Biochemist: The target is a bacterial transposase family protein, possibly just one domain of it.

Target sequence: MNQSLLYHAFGVREGYDYVRTEYHHGTVEFHLAVQSRLLICPHCEGRDVIRRGKRFRRIQTVPIGLKPVFLVTEVPRCQCRQCGQVFEVAPLLPRPMSTTPNG

Starting binder: SNHIMKKASEFLEIIYKKYKNKLSERQMPIAIRKFLEIFFDIMDNGKLSERLVKRVLRELKHHISPKIADEMINDLRKFLQ

The two are predicted to dock like this:
Amino acid sequence: MNQSLLYHAFGVREGYDYVRTEYHHGTVEFHLAVQSRLLICPHCEGRDVIRRGKRFRRIQTVPIGLKPVFLVTEVPRCQCRQCGQVFEVAPLLPRPMSTTPNG
Amino acid sequence: SNHIMKKASEFLEIIYKKYKNKLSERQMPIAIRKFLEIFFDIMDNGKLSERLVKRVLRELKHHISPKIADEMINDLRKFLQ
């Protein structure tokens, strides 16, 4: 599964790599990794960052037939080499179906 | 299985490249998801379900011209030979 297909089918923006699909008869999970180009320090906007760990976030998206589909993405924890700030990189994935912030 | 998911990815790349200039931004996601439905059904049942293919063709024709929908299903059948 390449990025263009994930973008068109499930709204996965640039900056994410497909890792694998985990499939059970009732549920589909697409596992995603975050590309380094999304790792930007929120304090100084620097791109010289180092990864210091990660957690995962599971986000429901458009189903395939009757099967629920989830995007499972890493949320990197990074440290900026320029200013020293530690931060997490928030997912840029589609917002939940039940919530639409009007900015 | 990993094998069926690899075949699905390969087929969907063929569909995307062949039809990206023939389908709108609304139509392409629908087509991709309908073909994924077929490949996940093959993963569940070990074989192509002709009932599901006929249903997918009918549903594609609600959103996509009948000529293109027929071509896409023919592409699937050739791919799975």
């Amino acid at each position: 599964m390449n990025q263009s297909l994930l973008y068109h089918a499930f709204g996965v923006r640039e900056g994410y790599d497909y890792v694998r699909t985990e499939y059970h008869h009732g549920t589909v999970e697409f596992h995603l990794a975050v590309q380094s180009r999304l790792l930007i320090c929120p304090h100084c906007e620097g791109r010289d960052v180092i990864r210091r760990g990660k957690r995962f976030r599971r986000i429901q998206t458009v189903p395939i037939g009757l099967k629920p589909v989830f995007l499972v993405t890493e949320v990197p924890r990074c440290q900026c080499r320029q200013c020293g700030q530690v931060f997490e990189v928030a997912p840029l994935l589609p917002r939940p179906m039940s919530t639409t912030p009007n900015g | 299985s990993n094998h069926i998911m690899k075949k699905a990815s390969e087929f969907l790349e063929i569909i995307y490249k062949k039809y990206k200039n023939k389908l709108s931004e609304r139509q392409m996601p629908i087509a991709i998801r309908k073909f994924l439905e077929i490949f996940f059904d093959i993963m569940d049942n070990g074989k192509l379900s002709e009932r599901l293919v006929k249903r997918v063709l009918r549903e594609l024709k609600h959103h996509i011209s009948p000529k293109i929908a027929d071509e896409m299903i023919n592409d699937l059948r050739k791919f799975l030979q």

Where is the site?

Structural biologist: It spans the target's Met1 and Asn2, a helical stretch with Leu5, His8, Ala9 and Phe10, strand residues Thr21, Tyr23 and Val28, and a loop from Val62 to Lys67. The binder meets it with its first and second helices. Every structure and binding outcome here is computed rather than measured.

Biochemist: Suppose the first trial introduces L12V+R33Y+E37F into the starting binder. What happens to binding?

Structural biologist: Predicted binding drops sharply, with no reliable pose. Leu12, in the first helix, rested on the target's Leu5. In the second, Arg33 hydrogen-bonded to the target's Ala9 backbone and touched Val62, while Glu37 lay against Gly65. A shorter side chain and two new rings may spoil the fit, but their effects can't be separated.

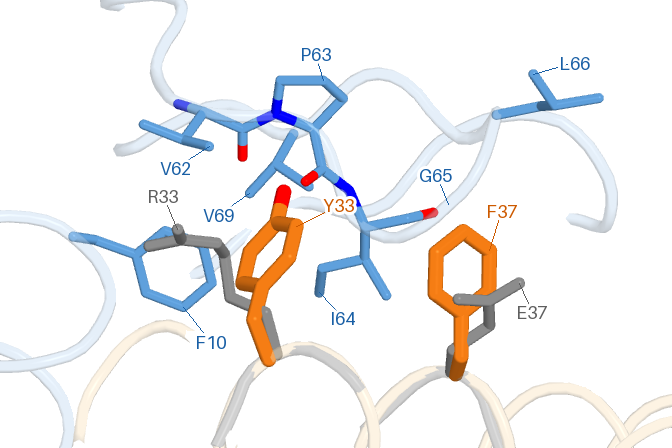
R33Y and E37F laid onto the earlier pose near target Phe10, Val62 and Gly65, with old side chains gray, new ones orange and target residues blue. In every panel, a dashed line is a polar contact in that particular model; a bond that most other predictions lack is treated as absent in the text.

Biochemist: Any binding benefit from R33F alone?

Structural biologist: None, it's a predicted liability. The ring packs on the target's Ala9, Phe10 and Val62 but can't make arginine's hydrogen bond. The binder's Glu13, Ile32 and Leu36 also lose contacts, suggesting that its bulk disturbs the surrounding fit.

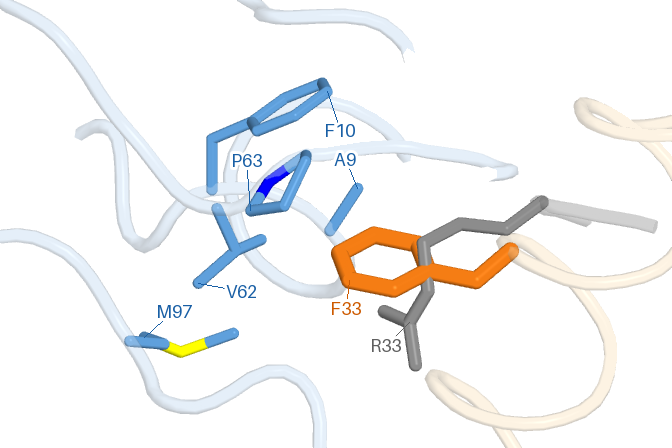
R33F beside target Ala9, Phe10 and Val62.

Biochemist: Would L12I+E13P+L36P strengthen the binder's grip?

Structural biologist: No, the modelled grip is far weaker, and the binder has no dependable placement. Leu12 touched the target's Leu5, neighboring Glu13 hydrogen-bonded to its Asn2, and Leu36, in the second helix, packed against its Met1, Phe10 and Ile64. Proline lacks the amide hydrogen a helix needs, so both helices may be distorted.

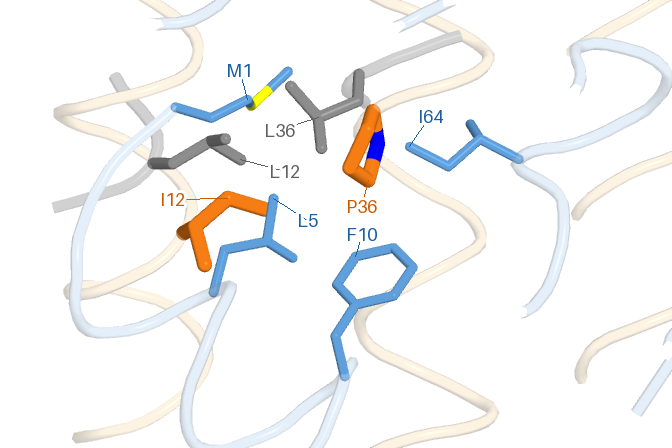
L36P and L12I with target Met1, Leu5, Phe10 and Ile64.

Biochemist: What happens to binding with R33E?

Structural biologist: It is predicted to decrease. Glutamate gives up the target's Ala9 and Val62 and touches Ile64 instead. The binder's Glu13 gains contact with Leu5, but its Leu36 leaves Met1 and its Phe40 leaves Tyr23. A carboxylate can't donate arginine's hydrogen bond and probably suits this nonpolar patch poorly.

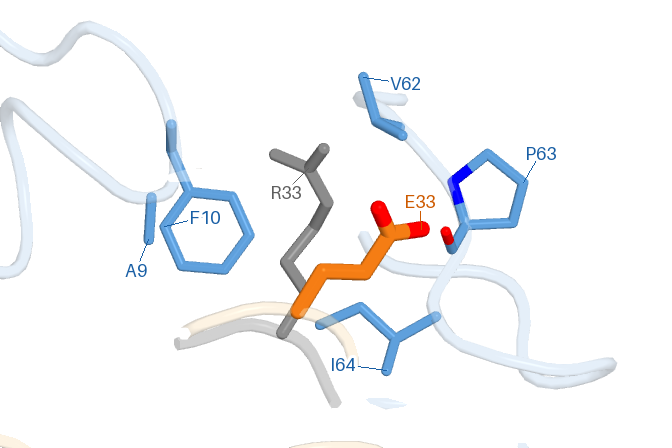
R33E near target Ala9, Val62 and Ile64.

Biochemist: Is there any benefit from M43Q, farther along the second helix?

Structural biologist: None, predicted binding suffers. Glutamine still lies against the target's Tyr23, though the binder's Leu36 loses Met1. I'd infer that a polar amide covers the ring less favorably than methionine does.

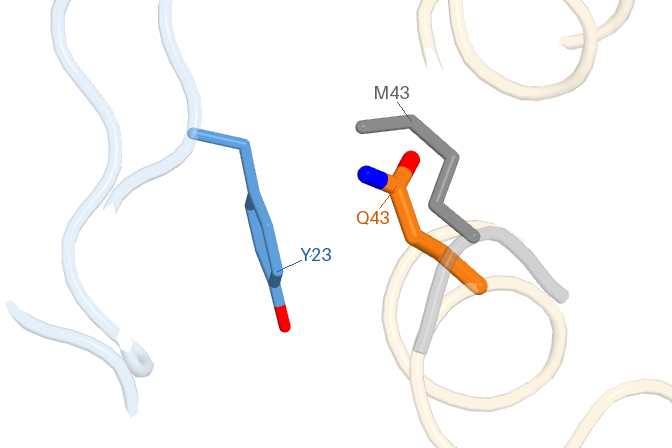
M43Q beside target Tyr23.

Biochemist: Would L36V tighten the grip?

Structural biologist: No, it greatly weakens the predicted grip and leaves no trustworthy pose. Leucine bridged the target's Met1, Phe10 and Ile64. Valine is hydrophobic too, but it is shorter and branches next to the backbone, so it probably can't fill that space. The starting binder is still the working design.

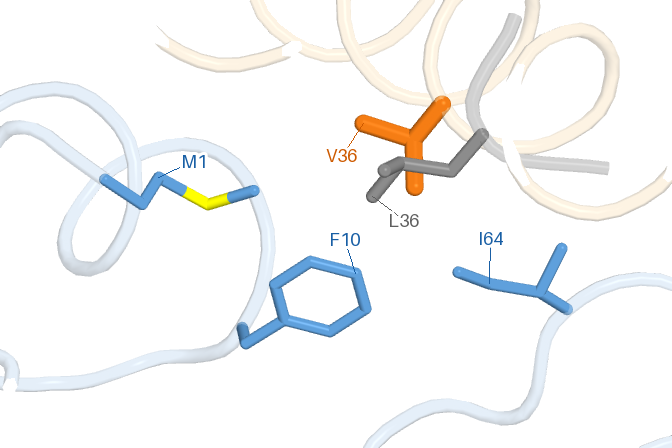
L36V with target Met1, Phe10 and Ile64.

Biochemist: Say we introduce E13M. How does binding respond?

Structural biologist: Predicted binding increases greatly. This first-helix position trades its hydrogen bond with the target's Asn2 for packing on Leu5. The binder's Met5 also gains Met1, its Glu37 gains Ile64, and its Phe40 gains Thr21. Covering a leucine with a flexible, nonpolar chain seems worth more than the polar contact. E13M enters the working design.

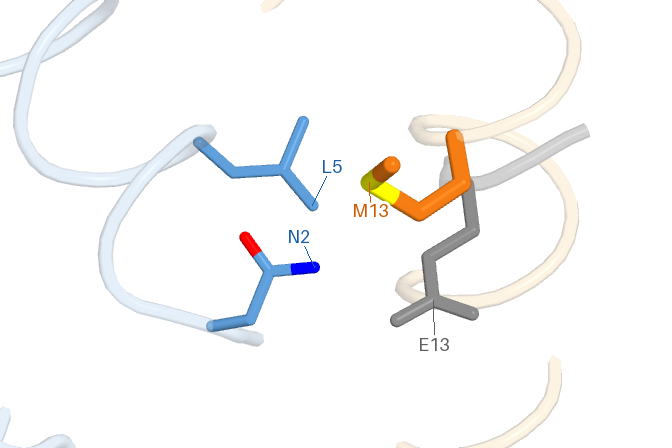
E13M near target Asn2 and Leu5.

Biochemist: Any benefit from adding R33L?

Structural biologist: Yes, a predicted benefit. Arginine was hydrogen-bonded to the target's Ala9 backbone and resting on Phe10 and Val62. Leucine drops the bond and packs on all of them. The binder's Ile32 picks up Leu5, while Glu37 and Phe40 lose their latest gains. Leucine may suit this patch by being nonpolar without phenylalanine's bulk, though phenylalanine was tried before E13M. R33L is carried forward.

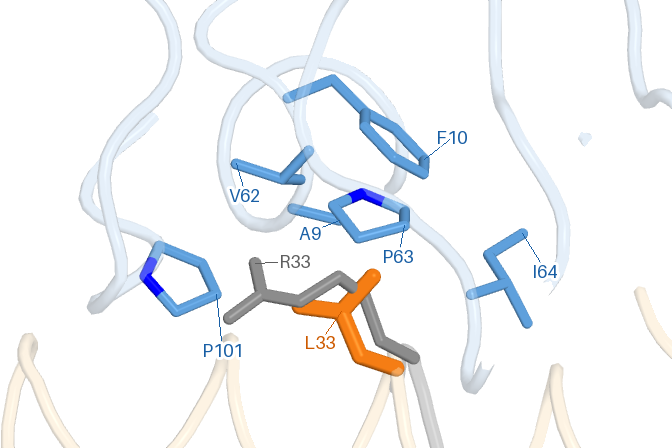
R33L beside target Ala9, Phe10 and Val62.

Biochemist: Would L36Y+F40Q+D44E strengthen the hold?

Structural biologist: No, the computed hold is much weaker, and no convincing complex forms. Along the second helix, Leu36 sat against the target's Met1, Phe10 and Ile64, and Phe40 against Tyr23, Val28, Ile64 and Lys67. Asp44 hydrogen-bonded to Tyr23 and formed a salt bridge with Lys67. Crowding at 36, a missing ring at 40 or a longer acid at 44 could each contribute.

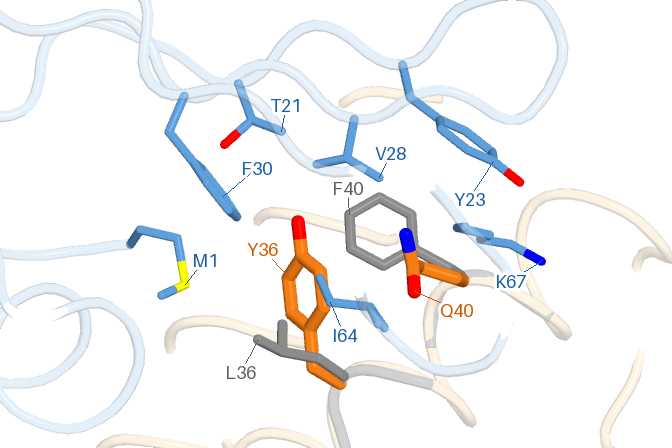
L36Y and F40Q laid onto the earlier pose near target Met1, Tyr23, Val28 and Ile64.

Biochemist: What does Y16L+P29Q+L36M do to binding?

Structural biologist: Predicted binding increases. In the first helix, Leu16 keeps tyrosine's contact with the target's His8 but not Ser4. In the second, Pro29 touched His8, whereas Gln29 packs on Ala9 and hydrogen-bonds to its backbone. Met36 keeps leucine's partners. The binder's Leu12 gains Met1, and its Ile32 moves from Leu5 and Ala9 to His8. The new hydrogen bond and methionine's flexibility could both help, but no substitution is isolated. All three join the working design.

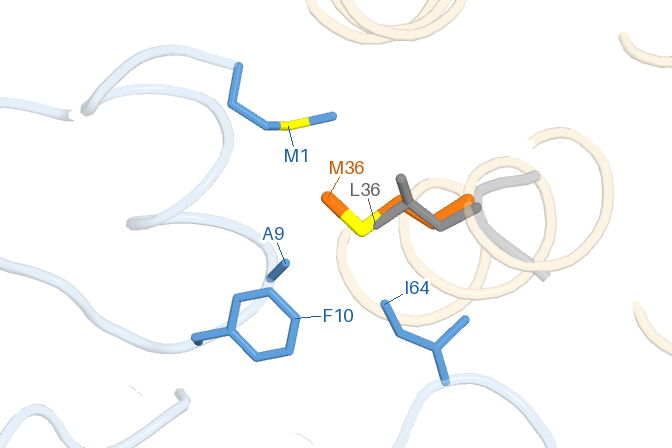
L36M with target Met1, Ala9, Phe10 and Ile64.

Biochemist: Does A8S bring any benefit?

Structural biologist: No benefit and no harm are predicted. Neither side chain makes a lasting target contact from this first-helix position, which may explain the indifference, although the binder's Leu12 loses Met1. Alanine stays.

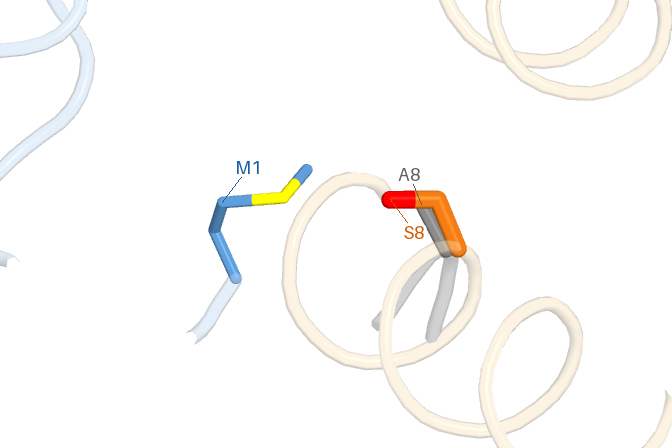
A8S near target Met1.

Biochemist: Would M5L improve the grip?

Structural biologist: No, predicted binding stays roughly where it was. Early in the first helix, methionine touches the target's Met1 and Thr21, while leucine keeps only Thr21. That Met1 contact appears dispensable, but the working design retains methionine.

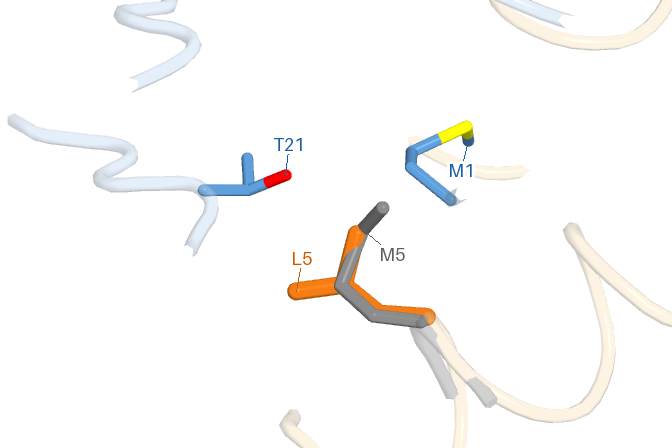
M5L with target Met1 and Thr21.

Biochemist: And if we introduce R26H, what happens?

Structural biologist: Predicted binding stays put. From the second helix, arginine only grazes the target's Ser98 and Thr100, and histidine just brushes Gly103. Such glancing contacts probably contribute little, and the substitution isn't kept.

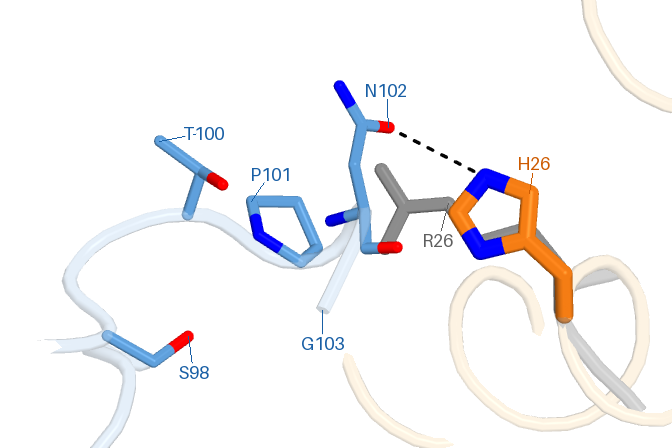
R26H near target Ser98, Thr100 and Gly103.

Biochemist: Any binding benefit from L33K+E37N+M43D?

Structural biologist: None, it's a major predicted liability, with no credible pose. Leu33 covered the target's Ala9 and Phe10, Glu37 lay on Ile64 and Gly65, and Met43 on Tyr23. Putting charges where nonpolar side chains packed is plausibly costly, in line with R33E and M43Q, though the blame can't be apportioned.

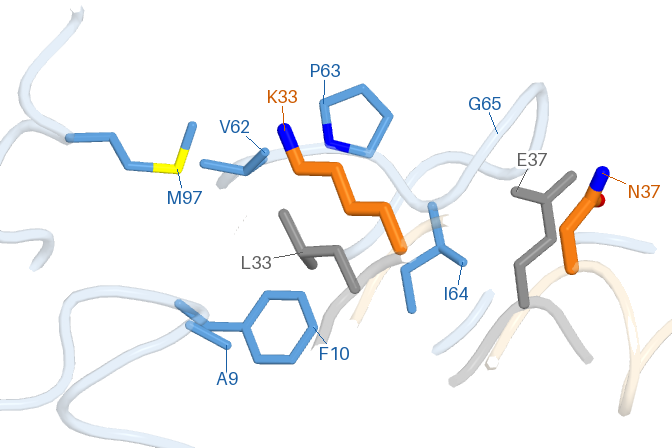
L33K and E37N near target Ala9, Phe10, Ile64 and Gly65.

Biochemist: Would M28N+Q29F+M36L strengthen binding?

Structural biologist: No, it is expected to weaken greatly. Met28, in the second helix, skimmed the target's His8, and asparagine makes no lasting contact. Phe29 loses the hydrogen bond to Ala9 but spreads over Ala9, Val62 and Met97 through Thr99, while Leu36 misses Met1. Elsewhere the binder's Met13, Arg26 and Ile32 gain contacts, and its Leu12, Leu16 and Leu33 lose some. The new contacts may come at the expense of better ones, but they don't explain so large a drop.

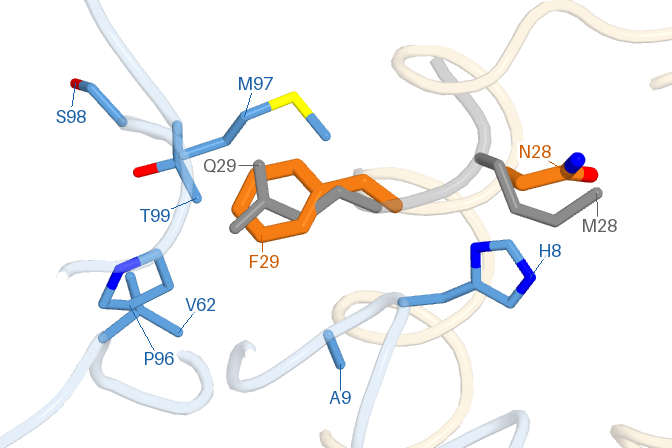
Q29F and M28N near target His8, Ala9, Val62 and Met97.

Biochemist: What happens to binding with M5S+M13L+M36I?

Structural biologist: Predicted binding falls steeply, and the pose becomes uncertain. The binder's Met5 reached the target's Met1 and Thr21, Met13 reached Leu5, and Met36 reached Met1, Phe10 and Ile64. Every replacement has less reach. Isoleucine also branches next to the backbone, as valine did at 36, which makes it a suspect without singling it out.

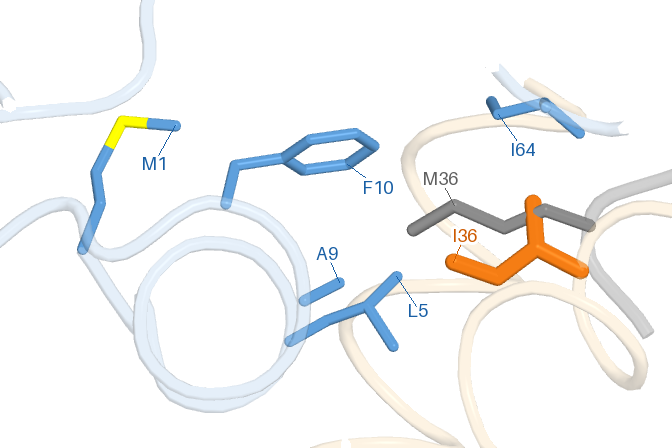
M36I with target Met1, Phe10 and Ile64.

Biochemist: Which design is best overall?

Structural biologist: The one carrying E13M+Y16L+P29Q+R33L+L36M. It has a confidently modelled interface and is predicted to bind far better than the starting binder.

Final sequence: SNHIMKKASEFLMIILKKYKNKLSERQMQIAILKFMEIFFDIMDNGKLSERLVKRVLRELKHHISPKIADEMINDLRKFLQ

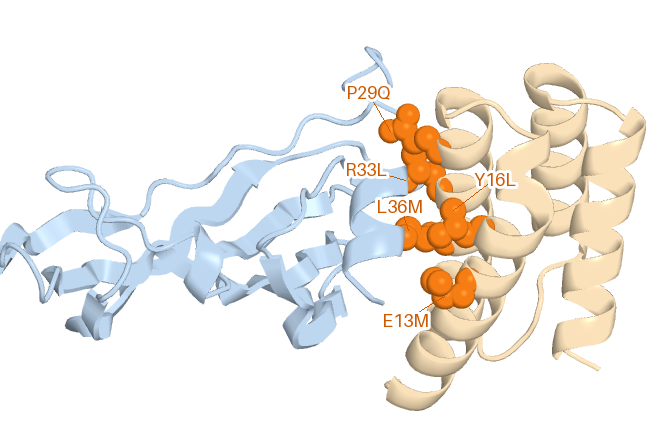
The whole final complex, with the target pale blue, the binder pale orange and side chains that differ from the start as orange spheres.

Biochemist: So what does this target want from a binder?

Structural biologist: The predictions favor well-fitted nonpolar side chains with a few polar anchors. In the first helix, that means methionine at 13 on the target's Leu5, supported by Leu12 and with Leu16 on His8. In the second, they favor leucine at 33 over the target's Ala9 and Phe10, methionine or leucine at 36 between Met1, Phe10 and Ile64, and methionine at 43 on Tyr23.

The best model also seats the binder's Phe40 among the target's Tyr23, Val28, Phe30 and Ile64. Its anchors are Ser9 to the target's Met1 backbone, Gln29 to the Ala9 backbone, and Asp44 to Tyr23 and Lys67, though none of these binder positions was varied alone. Positions 5, 8 and 26 tolerate the changes tried.

The predictions argue against phenylalanine or glutamate at 33, valine at 36 and glutamine at 43. Less directly, they discourage prolines in the middle of the contact helices and new charges on the nonpolar face. They favor side chains that fit while preserving their neighbors' packing, even over larger ones that touch more of the target.